Antibody mutations against FK506-binding protein 1

The target is FK506-binding protein 1: MSEELPQIEIVQEGDNTTFAKPGDTVTIHYDGKLTNGKEFDSSRKRGKPFTCTVGVGQVIKGWDISLTNNYGKGGANLPKISKGTKAILTIPPNLAYGPRGIPPIIGPNETLVFEVELLGVNGQ

The starting antibody Fv, numbered sequentially along each chain: VH: QVQLVQSGAEVKKPGASVKVSCKAFGYTSTNAYFHWVRQAPGQGLEWVGWISLESGITNYAQKFQGRVTMTRDTSISTAYMELSRLRSDDTAVYYCARTGFMSPYLGIWGQGTMVTVSS VL: DIQMTQSPSSVSASVGDRVTIACRASESIDDYLNWYQQRPGKAPQLLIYAADDLYSGVPSRFSGSGSGTDFTLTINSLQPEDFATYYCQQDYSVSWTFGGGTKLEIK

Here is the predicted structure of the unmutated complex.
């Protein structure tokens, strides 16, 4: 049985030189939606980018894998995300909130779709 | 970095109520959960429940249904836990813990609040 | 509720030893199993999430394994700071539960 991985669609290429590694701090804008299009969160609507440390469990596993290129290990059909990249992340439930969800907004076993823009890595 | 600072120790009589606060400092978002976990002296960890910061929806462990109320104030990034009809076996350290933004994992813990219930 | 059973309840070991702590869930929880370390007088700290992933800042001598109902925490080459109580915890269901704890003591 193969592991599920996030699906990454690059919408806009970044600088192709600045990449996050596990333990790096990233600054990101994102819009999060369910597969039915219902938005559950948006950093853009709050007017403030989100900052987190990646690859260390501070965010859902699908983000850790997507933003660090599988903790530096890469993977078939797993595009790298550099500073300036705009991408769509499709994250299966086992890489998100699983059977628990975040009621009432995110139900059990929900696939999440994020439109993300990587703004910076370690303040750069 | 996000830090959780809890209110100070409380001494209460049986039958009273206690309200413990947990304030988050640093970058936070409303898309997170505050969990409360207690530990009686010399005992293990016991999950009390959670509150969604954004929606205010709560989920309590069965043992505490009817006695616990969790609330939050998103404007000051603070969660509260109130436990009523206190008994001596409610004596414990009460910890708040918080998921990071979109993290389901309890990576951020408060320092704990000792609640002593004695006659 | 999903019951989490830890064994042993305590273990004595020396610096440099390898220690393994077991945790069993009363029903399958896939890999939704976390491990915490609690030093005396301190709040718990997350060590391992999703059964086998090390949390931020956790030394590589810690490792986790298992899925379904049977899980282990392994500490290779114990250090003085590792003498603490260890708890497993499931986040599979909406009602979270902790194991009873395993106290690791210096021999």
């Amino acid at each position: 049985m193969s592991e599920e991985l996030p699906q990454i669609e690059i919408v806009q290429e970044g600088d192709n030189t600045t990449f996050a590694k596990p333990g790096d701090t990233v600054t990101i804008h994102y819009d999060g939606k369910l597969t039915n299009g219902k938005e559950f969160d948006s950093s853009r609507k709050r007017g403030k980018p989100f900052t987190c440390t990646v690859g260390v469990g501070q965010v859902i596993k699908g983000w850790d894998i997507s933003l660090t290129n599988n903790y530096g290990k890469g993977g078939a059909n797993l595009p790298k995300i550099s500073k300036g990249t705009k991408a769509i992340l499709t994250i299966p439930p086992n890489l998100a909130y699983g059977p628990r969800g975040i009621p009432p907004i995110i139900g059990p076993n929900e696939t999440l779709v994020f439109e993300v823009e990587l703004l910076g890595v370690n303040g750069q | 970095q996000v830090q959780l600072v809890q209110s100070g120790a409380e001494v209460k009589k049986p039958g009273a109520s206690v309200k413990v606060s947990c304030k988050a400092f640093g970058y936070t978002s409303t898309n997170a959960y505050f969990h409360w976990v207690r530990q009686a002296p010399g005992q293990g960890l016991e999950w009390v429940g959670w509150i969604s910061l954004e929606s205010g929806i709560t989920n309590y462990a069965q043992k505490f249904q009817g006695r616990v109320t969790m609330t939050r104030d998103t404007s000051i990034s603070t969660a509260y836990m109130e436990l009523s009809r206190l008994r001596s076996d409610d004596t414990a350290v009460y910890y708040c813990a918080r998921t990071g933004f979109m993290s389901p994992y309890l990576g951020i813990w408060g320092q704990g609040t000792m609640v002593t219930v004695s006659s | 509720d999903i019951q989490m059973t830890q064994s042993p309840s305590s273990v004595s070991a020396s610096v440099g030893d390898r220690v393994t702590i077991a945790c069993r869930a009363s029903e399958s929880i896939d890999d939704y199993l976390n491990w915490y370390q609690q030093r005396p007088g301190k709040a718990p700290q997350l060590l391992i999430y999703a059964a086998d992933d090390l949390y931020s800042g956790v030394p590589s001598r810690f490792s986790g394994s298992g899925s379904g109902t049977d899980f282990t925490l392994t500490i290779n080459s114990l250090q003085p700071e590792d003498f603490a109580t260890y708890y497993c915890q499931q986040d599979y269901s909406v009602s979270w539960t902790f194991g009873g704890g395993t106290k690791l003591e210096i021999k």

All structures and effects on binding described here are computed predictions, not laboratory measurements.

Q: Light-chain Y55, in CDR-L2, rests against target G57. What happens on mutating Y to W at position 55?

A: Predicted affinity is lower, so the starting design remains the template. The mutant cannot be placed on the target with confidence, leaving its contacts unknown. The double ring may be too bulky to lie against the target backbone here.

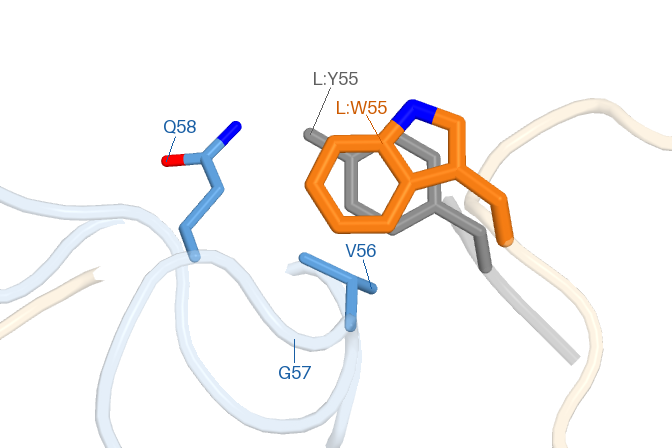
Light-chain Y to W at position 55, with the old side chain gray, the new one orange and target V56, G57 and Q58 blue. Throughout, dashed lines are the polar contacts of just the one model drawn; the text goes by what most predictions agree on, which may be fewer bonds.

Q: Heavy-chain G100, in CDR-H3, has no consistent contact with the target. What does G to T at position 100 do?

A: The modelled interaction gets stronger, and this mutant becomes the template. T100 only grazes target Y97, but its neighbours shift. Heavy-chain F101 trades target Y30 and F50 for Y97 and I102, and its backbone takes over a hydrogen bond to Y97 from heavy-chain M102. Threonine is less flexible than glycine and may help by settling the loop's shape.

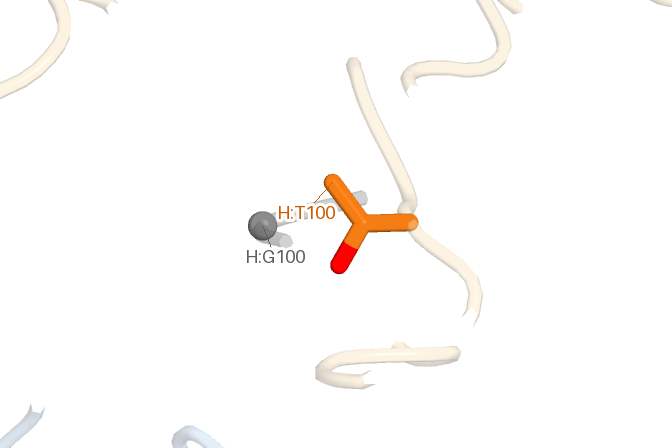
Heavy-chain G to T at position 100, with the old binder laid over the new pose.

Q: In this template, light-chain Y55 still meets target G57. How does Y to H at position 55 fare?

A: It is predicted to diminish binding sharply and is not kept. No reliable bound arrangement emerges. Histidine is smaller and more polar than tyrosine, so excess bulk cannot explain both this result and tryptophan's. The site may be sensitive to ring shape and polarity.

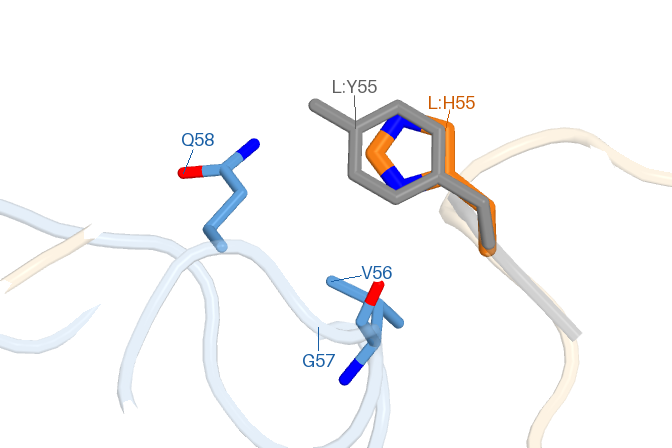
Light-chain Y to H at position 55, beside target V56, G57 and Q58.

Q: Heavy-chain T28, in CDR-H1, makes no lasting target contact. What follows from T to E at position 28?

A: Predicted affinity is about the same, and the template stays. E28 also finds no steady partner, which probably explains why its charge matters little. Heavy-chain F101 stops leaning on target Y97, at no evident cost.

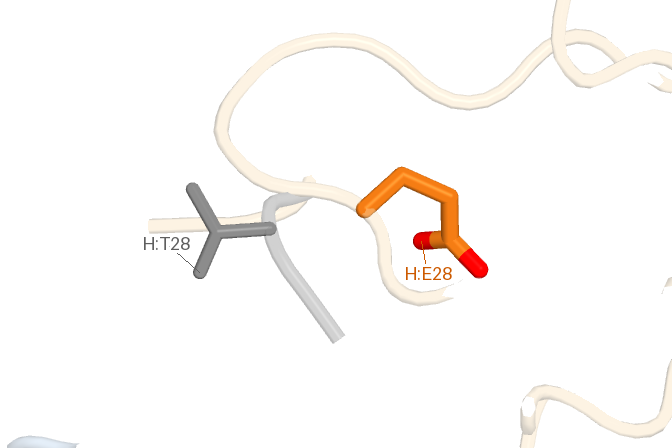
Heavy-chain T to E at position 28, with the old binder superimposed on the new pose.

Q: Heavy-chain P104, in CDR-H3, sits against target I60 and Y97. What is the effect of P to T at position 104?

A: The modelled interaction gets much weaker, so proline is retained. The mutant's placement is too uncertain to show contacts. Proline probably both restrains the loop and offers a nonpolar ring to these hydrophobic residues, roles that threonine would fill poorly.

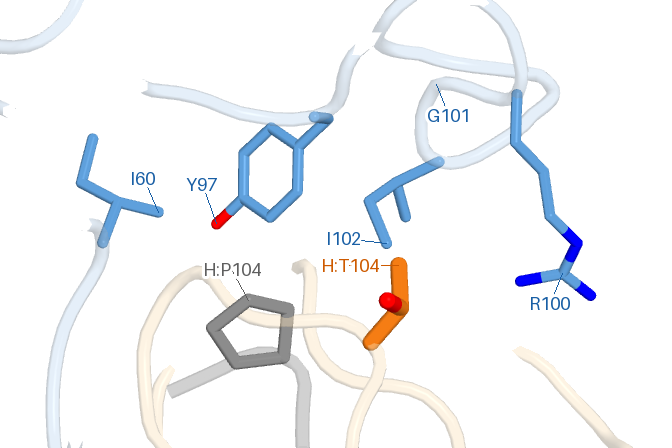
Heavy-chain P to T at position 104, among target I60, Y97, R100, G101 and I102.

Q: Heavy-chain W50, in CDR-H2, lies against target P103. What comes of W to M at position 50?

A: Predicted affinity is far lower, and the template is unchanged. There is no trustworthy structure of the mutant complex to inspect. Aromatic faces pair well with proline rings, and a flexible methionine, though hydrophobic, probably cannot replace that broad, flat surface.

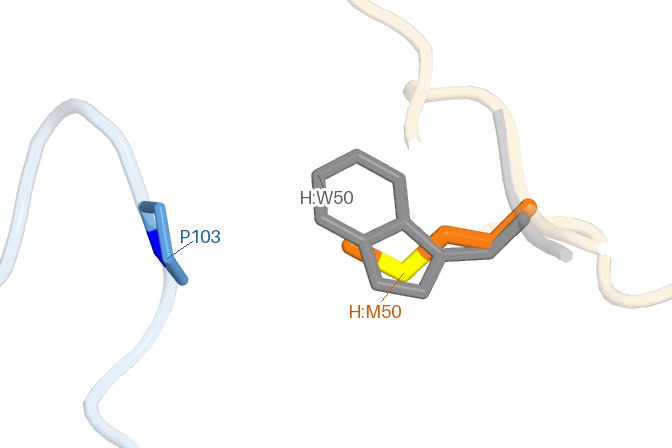
Heavy-chain W to M at position 50, next to target P103.

Q: Light-chain S93, in CDR-L3, just brushes target R100. How does S to E at position 93 compare?

A: The modelled interaction is essentially unchanged, and serine stays. E93 remains at the fringe of target R100 and forms no salt bridge. Placing opposite charges near each other does not ensure that they pair.

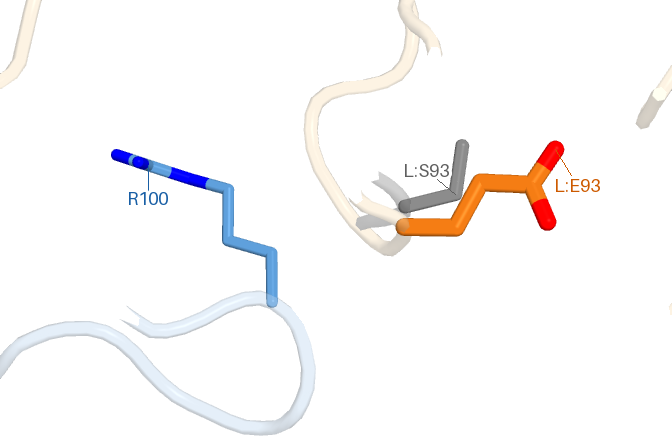
Light-chain S to E at position 93, near target R100.

Q: Heavy-chain Y105, in CDR-H3, makes only glancing contact with target G57 and V59. What does Y to R at position 105 do?

A: It is predicted to boost binding and joins the template. R105 hydrogen-bonds to the backbone of both target residues. Elsewhere, light-chain S56 gains contact with target Q58, while heavy-chain F101 no longer rests on target Y97. The likely benefit is that arginine's long side chain carries several hydrogen-bond donors to this loop's carbonyl oxygens.

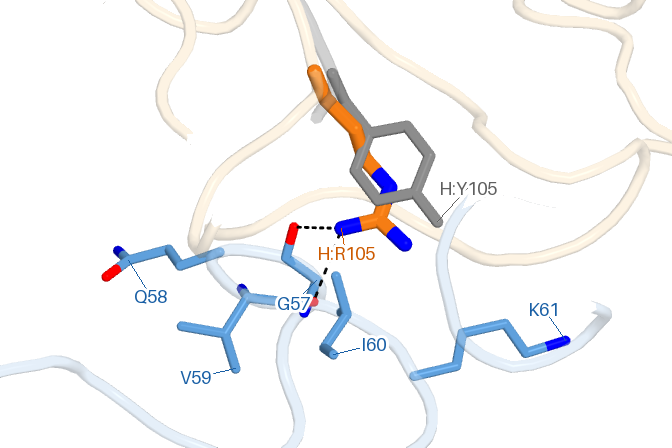
Heavy-chain Y to R at position 105, alongside target G57, Q58, V59, I60 and K61.

Q: Light-chain Y32, in CDR-L1, covers target G98 and P99. What happens with Y to W at position 32?

A: Predicted affinity is higher, and the mutation is carried forward. W32 keeps both contacts and also reaches target N94 and Y97. Its larger ring system probably helps by burying more of this loop.

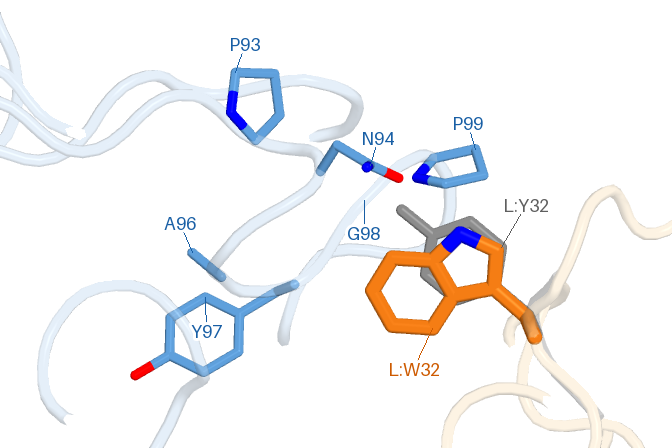
Light-chain Y to W at position 32, with target P93, N94, A96, Y97, G98 and P99.

Q: Light-chain Y55 continues to touch target G57. What is the result of Y to F at position 55?

A: Predicted affinity hardly moves, so the template keeps tyrosine. F55 holds the same contact, suggesting that the hydroxyl is dispensable. Given the tryptophan and histidine results on earlier templates, a single six-membered aromatic ring seems to be what fits.

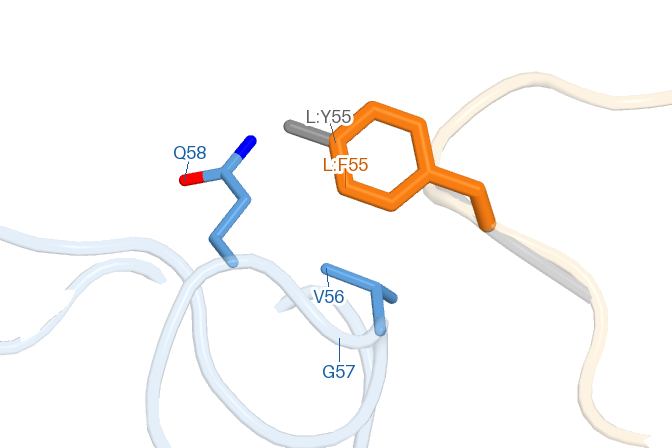
Light-chain Y to F at position 55, beside target V56, G57 and Q58.

Q: Light-chain V94, in CDR-L3, nestles against target R100 and P103. How does V to E at position 94 turn out?

A: The modelled interaction gets weaker, and valine remains. E94 still touches target P103 but loses R100, despite their opposite charges. Valine may suit the nonpolar stem of the arginine better than a carboxylate does.

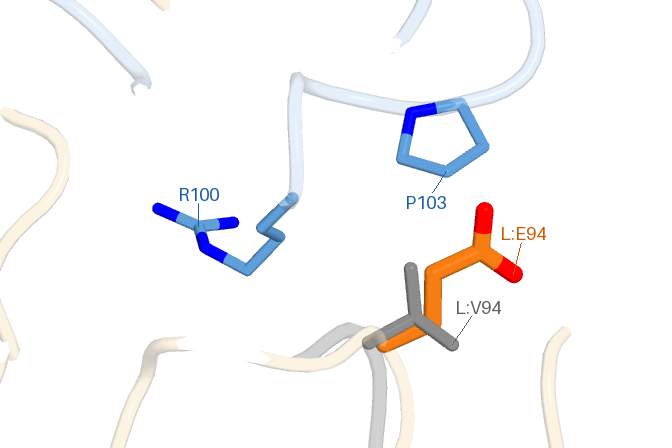
Light-chain V to E at position 94, near target R100 and P103.

Q: Heavy-chain S103, in CDR-H3, hydrogen-bonds to the backbone of target Q58 in the current template. What follows from S to E at position 103?

A: This mutant has higher predicted affinity and becomes the template. E103 gives up that hydrogen bond and lies against target F50. Heavy-chain S29 gains contact with target R46, while light-chain S56 loses a hydrogen bond to target Q58. The longer side chain may add useful packing, but these mixed changes do not clearly explain the gain.

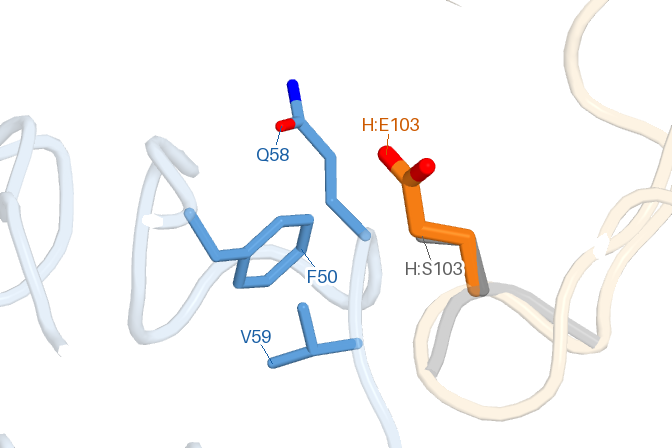
Heavy-chain S to E at position 103, with target F50, Q58 and V59.

Q: Heavy-chain Y27, in CDR-H1, leans on target K48. What is the effect of Y to E at position 27?

A: Binding is predicted to stay about level, and the mutation is not adopted. E27 touches target K48 without forming a salt bridge, so this contact apparently does not require an aromatic ring.

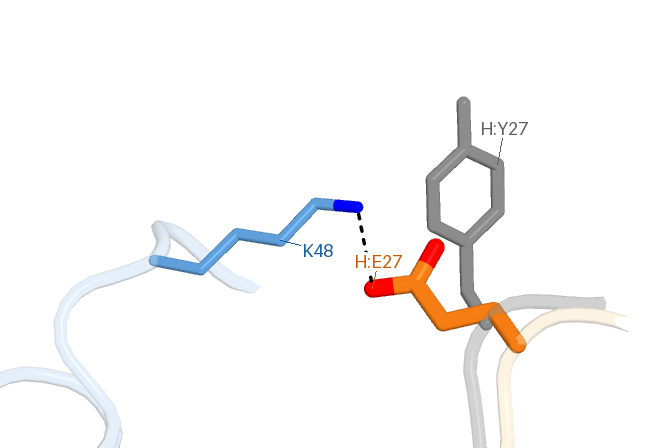
Heavy-chain Y to E at position 27, next to target K48.

Q: Light-chain Y92, in CDR-L3, contacts target P99 and shares a backbone-to-backbone hydrogen bond with target R100. What does Y to M at position 92 do?

A: The modelled interaction is about as strong as before, and the template stands. M92 preserves both contacts, and light-chain S56 regains its hydrogen bond to target Q58. The position is probably tolerant because its hydrogen bond uses only backbone atoms and either side chain can cover the proline.

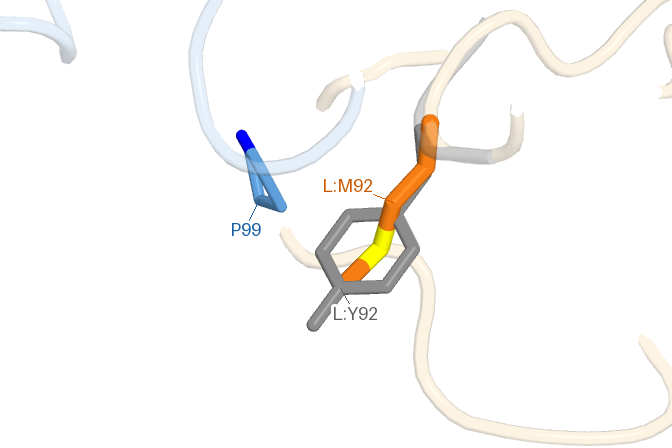
Light-chain Y to M at position 92, beside target P99.

The best design in the series carries heavy-chain G to T at position 100, S to E at position 103 and Y to R at position 105, together with light-chain Y to W at position 32. Its predicted affinity is far higher than the starting design's, and its interface is modelled with confidence.

Its sequence is: VH: QVQLVQSGAEVKKPGASVKVSCKAFGYTSTNAYFHWVRQAPGQGLEWVGWISLESGITNYAQKFQGRVTMTRDTSISTAYMELSRLRSDDTAVYYCARTTFMEPRLGIWGQGTMVTVSS VL: DIQMTQSPSSVSASVGDRVTIACRASESIDDWLNWYQQRPGKAPQLLIYAADDLYSGVPSRFSGSGSGTDFTLTINSLQPEDFATYYCQQDYSVSWTFGGGTKLEIK

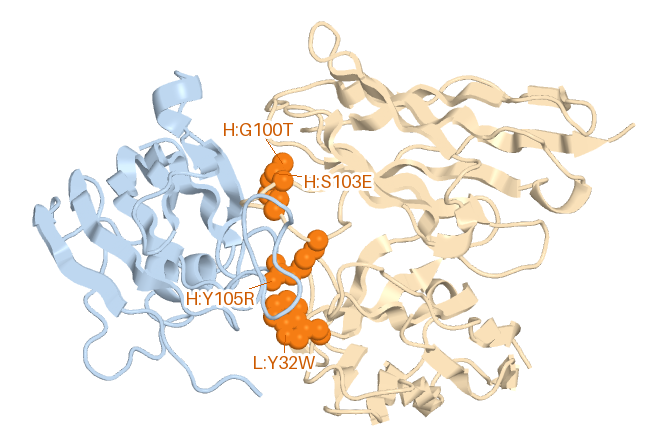
The whole final complex, with the target pale blue, the binder pale orange and side chains that differ from the start as orange spheres.

Against this target, the predictions favor an interface centred on heavy-chain CDR-H3. There, F101 meets target F40, D41, I102, I105 and I106, and M102 sits among target Y30, F50, I60, W63 and F114. These largely hydrophobic contacts look central, although neither residue is mutated here. Around them, the heavy chain does best with threonine at 100, probably for loop shape, glutamate at 103 reaching target F50, proline at 104 against target I60 and Y97, and arginine at 105 donating hydrogen bonds to the target backbone.

On the flanking target loops, the predictions favor rings matched to each site: tryptophan at heavy-chain 50 against target P103, tryptophan at light-chain 32 over target N94 and Y97 to P99, and tyrosine or phenylalanine at light-chain 55 against target G57. Light-chain 94 prefers nonpolar valine to glutamate, whereas heavy-chain 27 and 28 and light-chain 92 and 93 tolerate the mutations tried.

The predictions argue against methionine at heavy-chain 50, threonine at heavy-chain 104, and tryptophan or histidine at light-chain 55. They also give no support to adding glutamate merely because target K48 or R100 is nearby.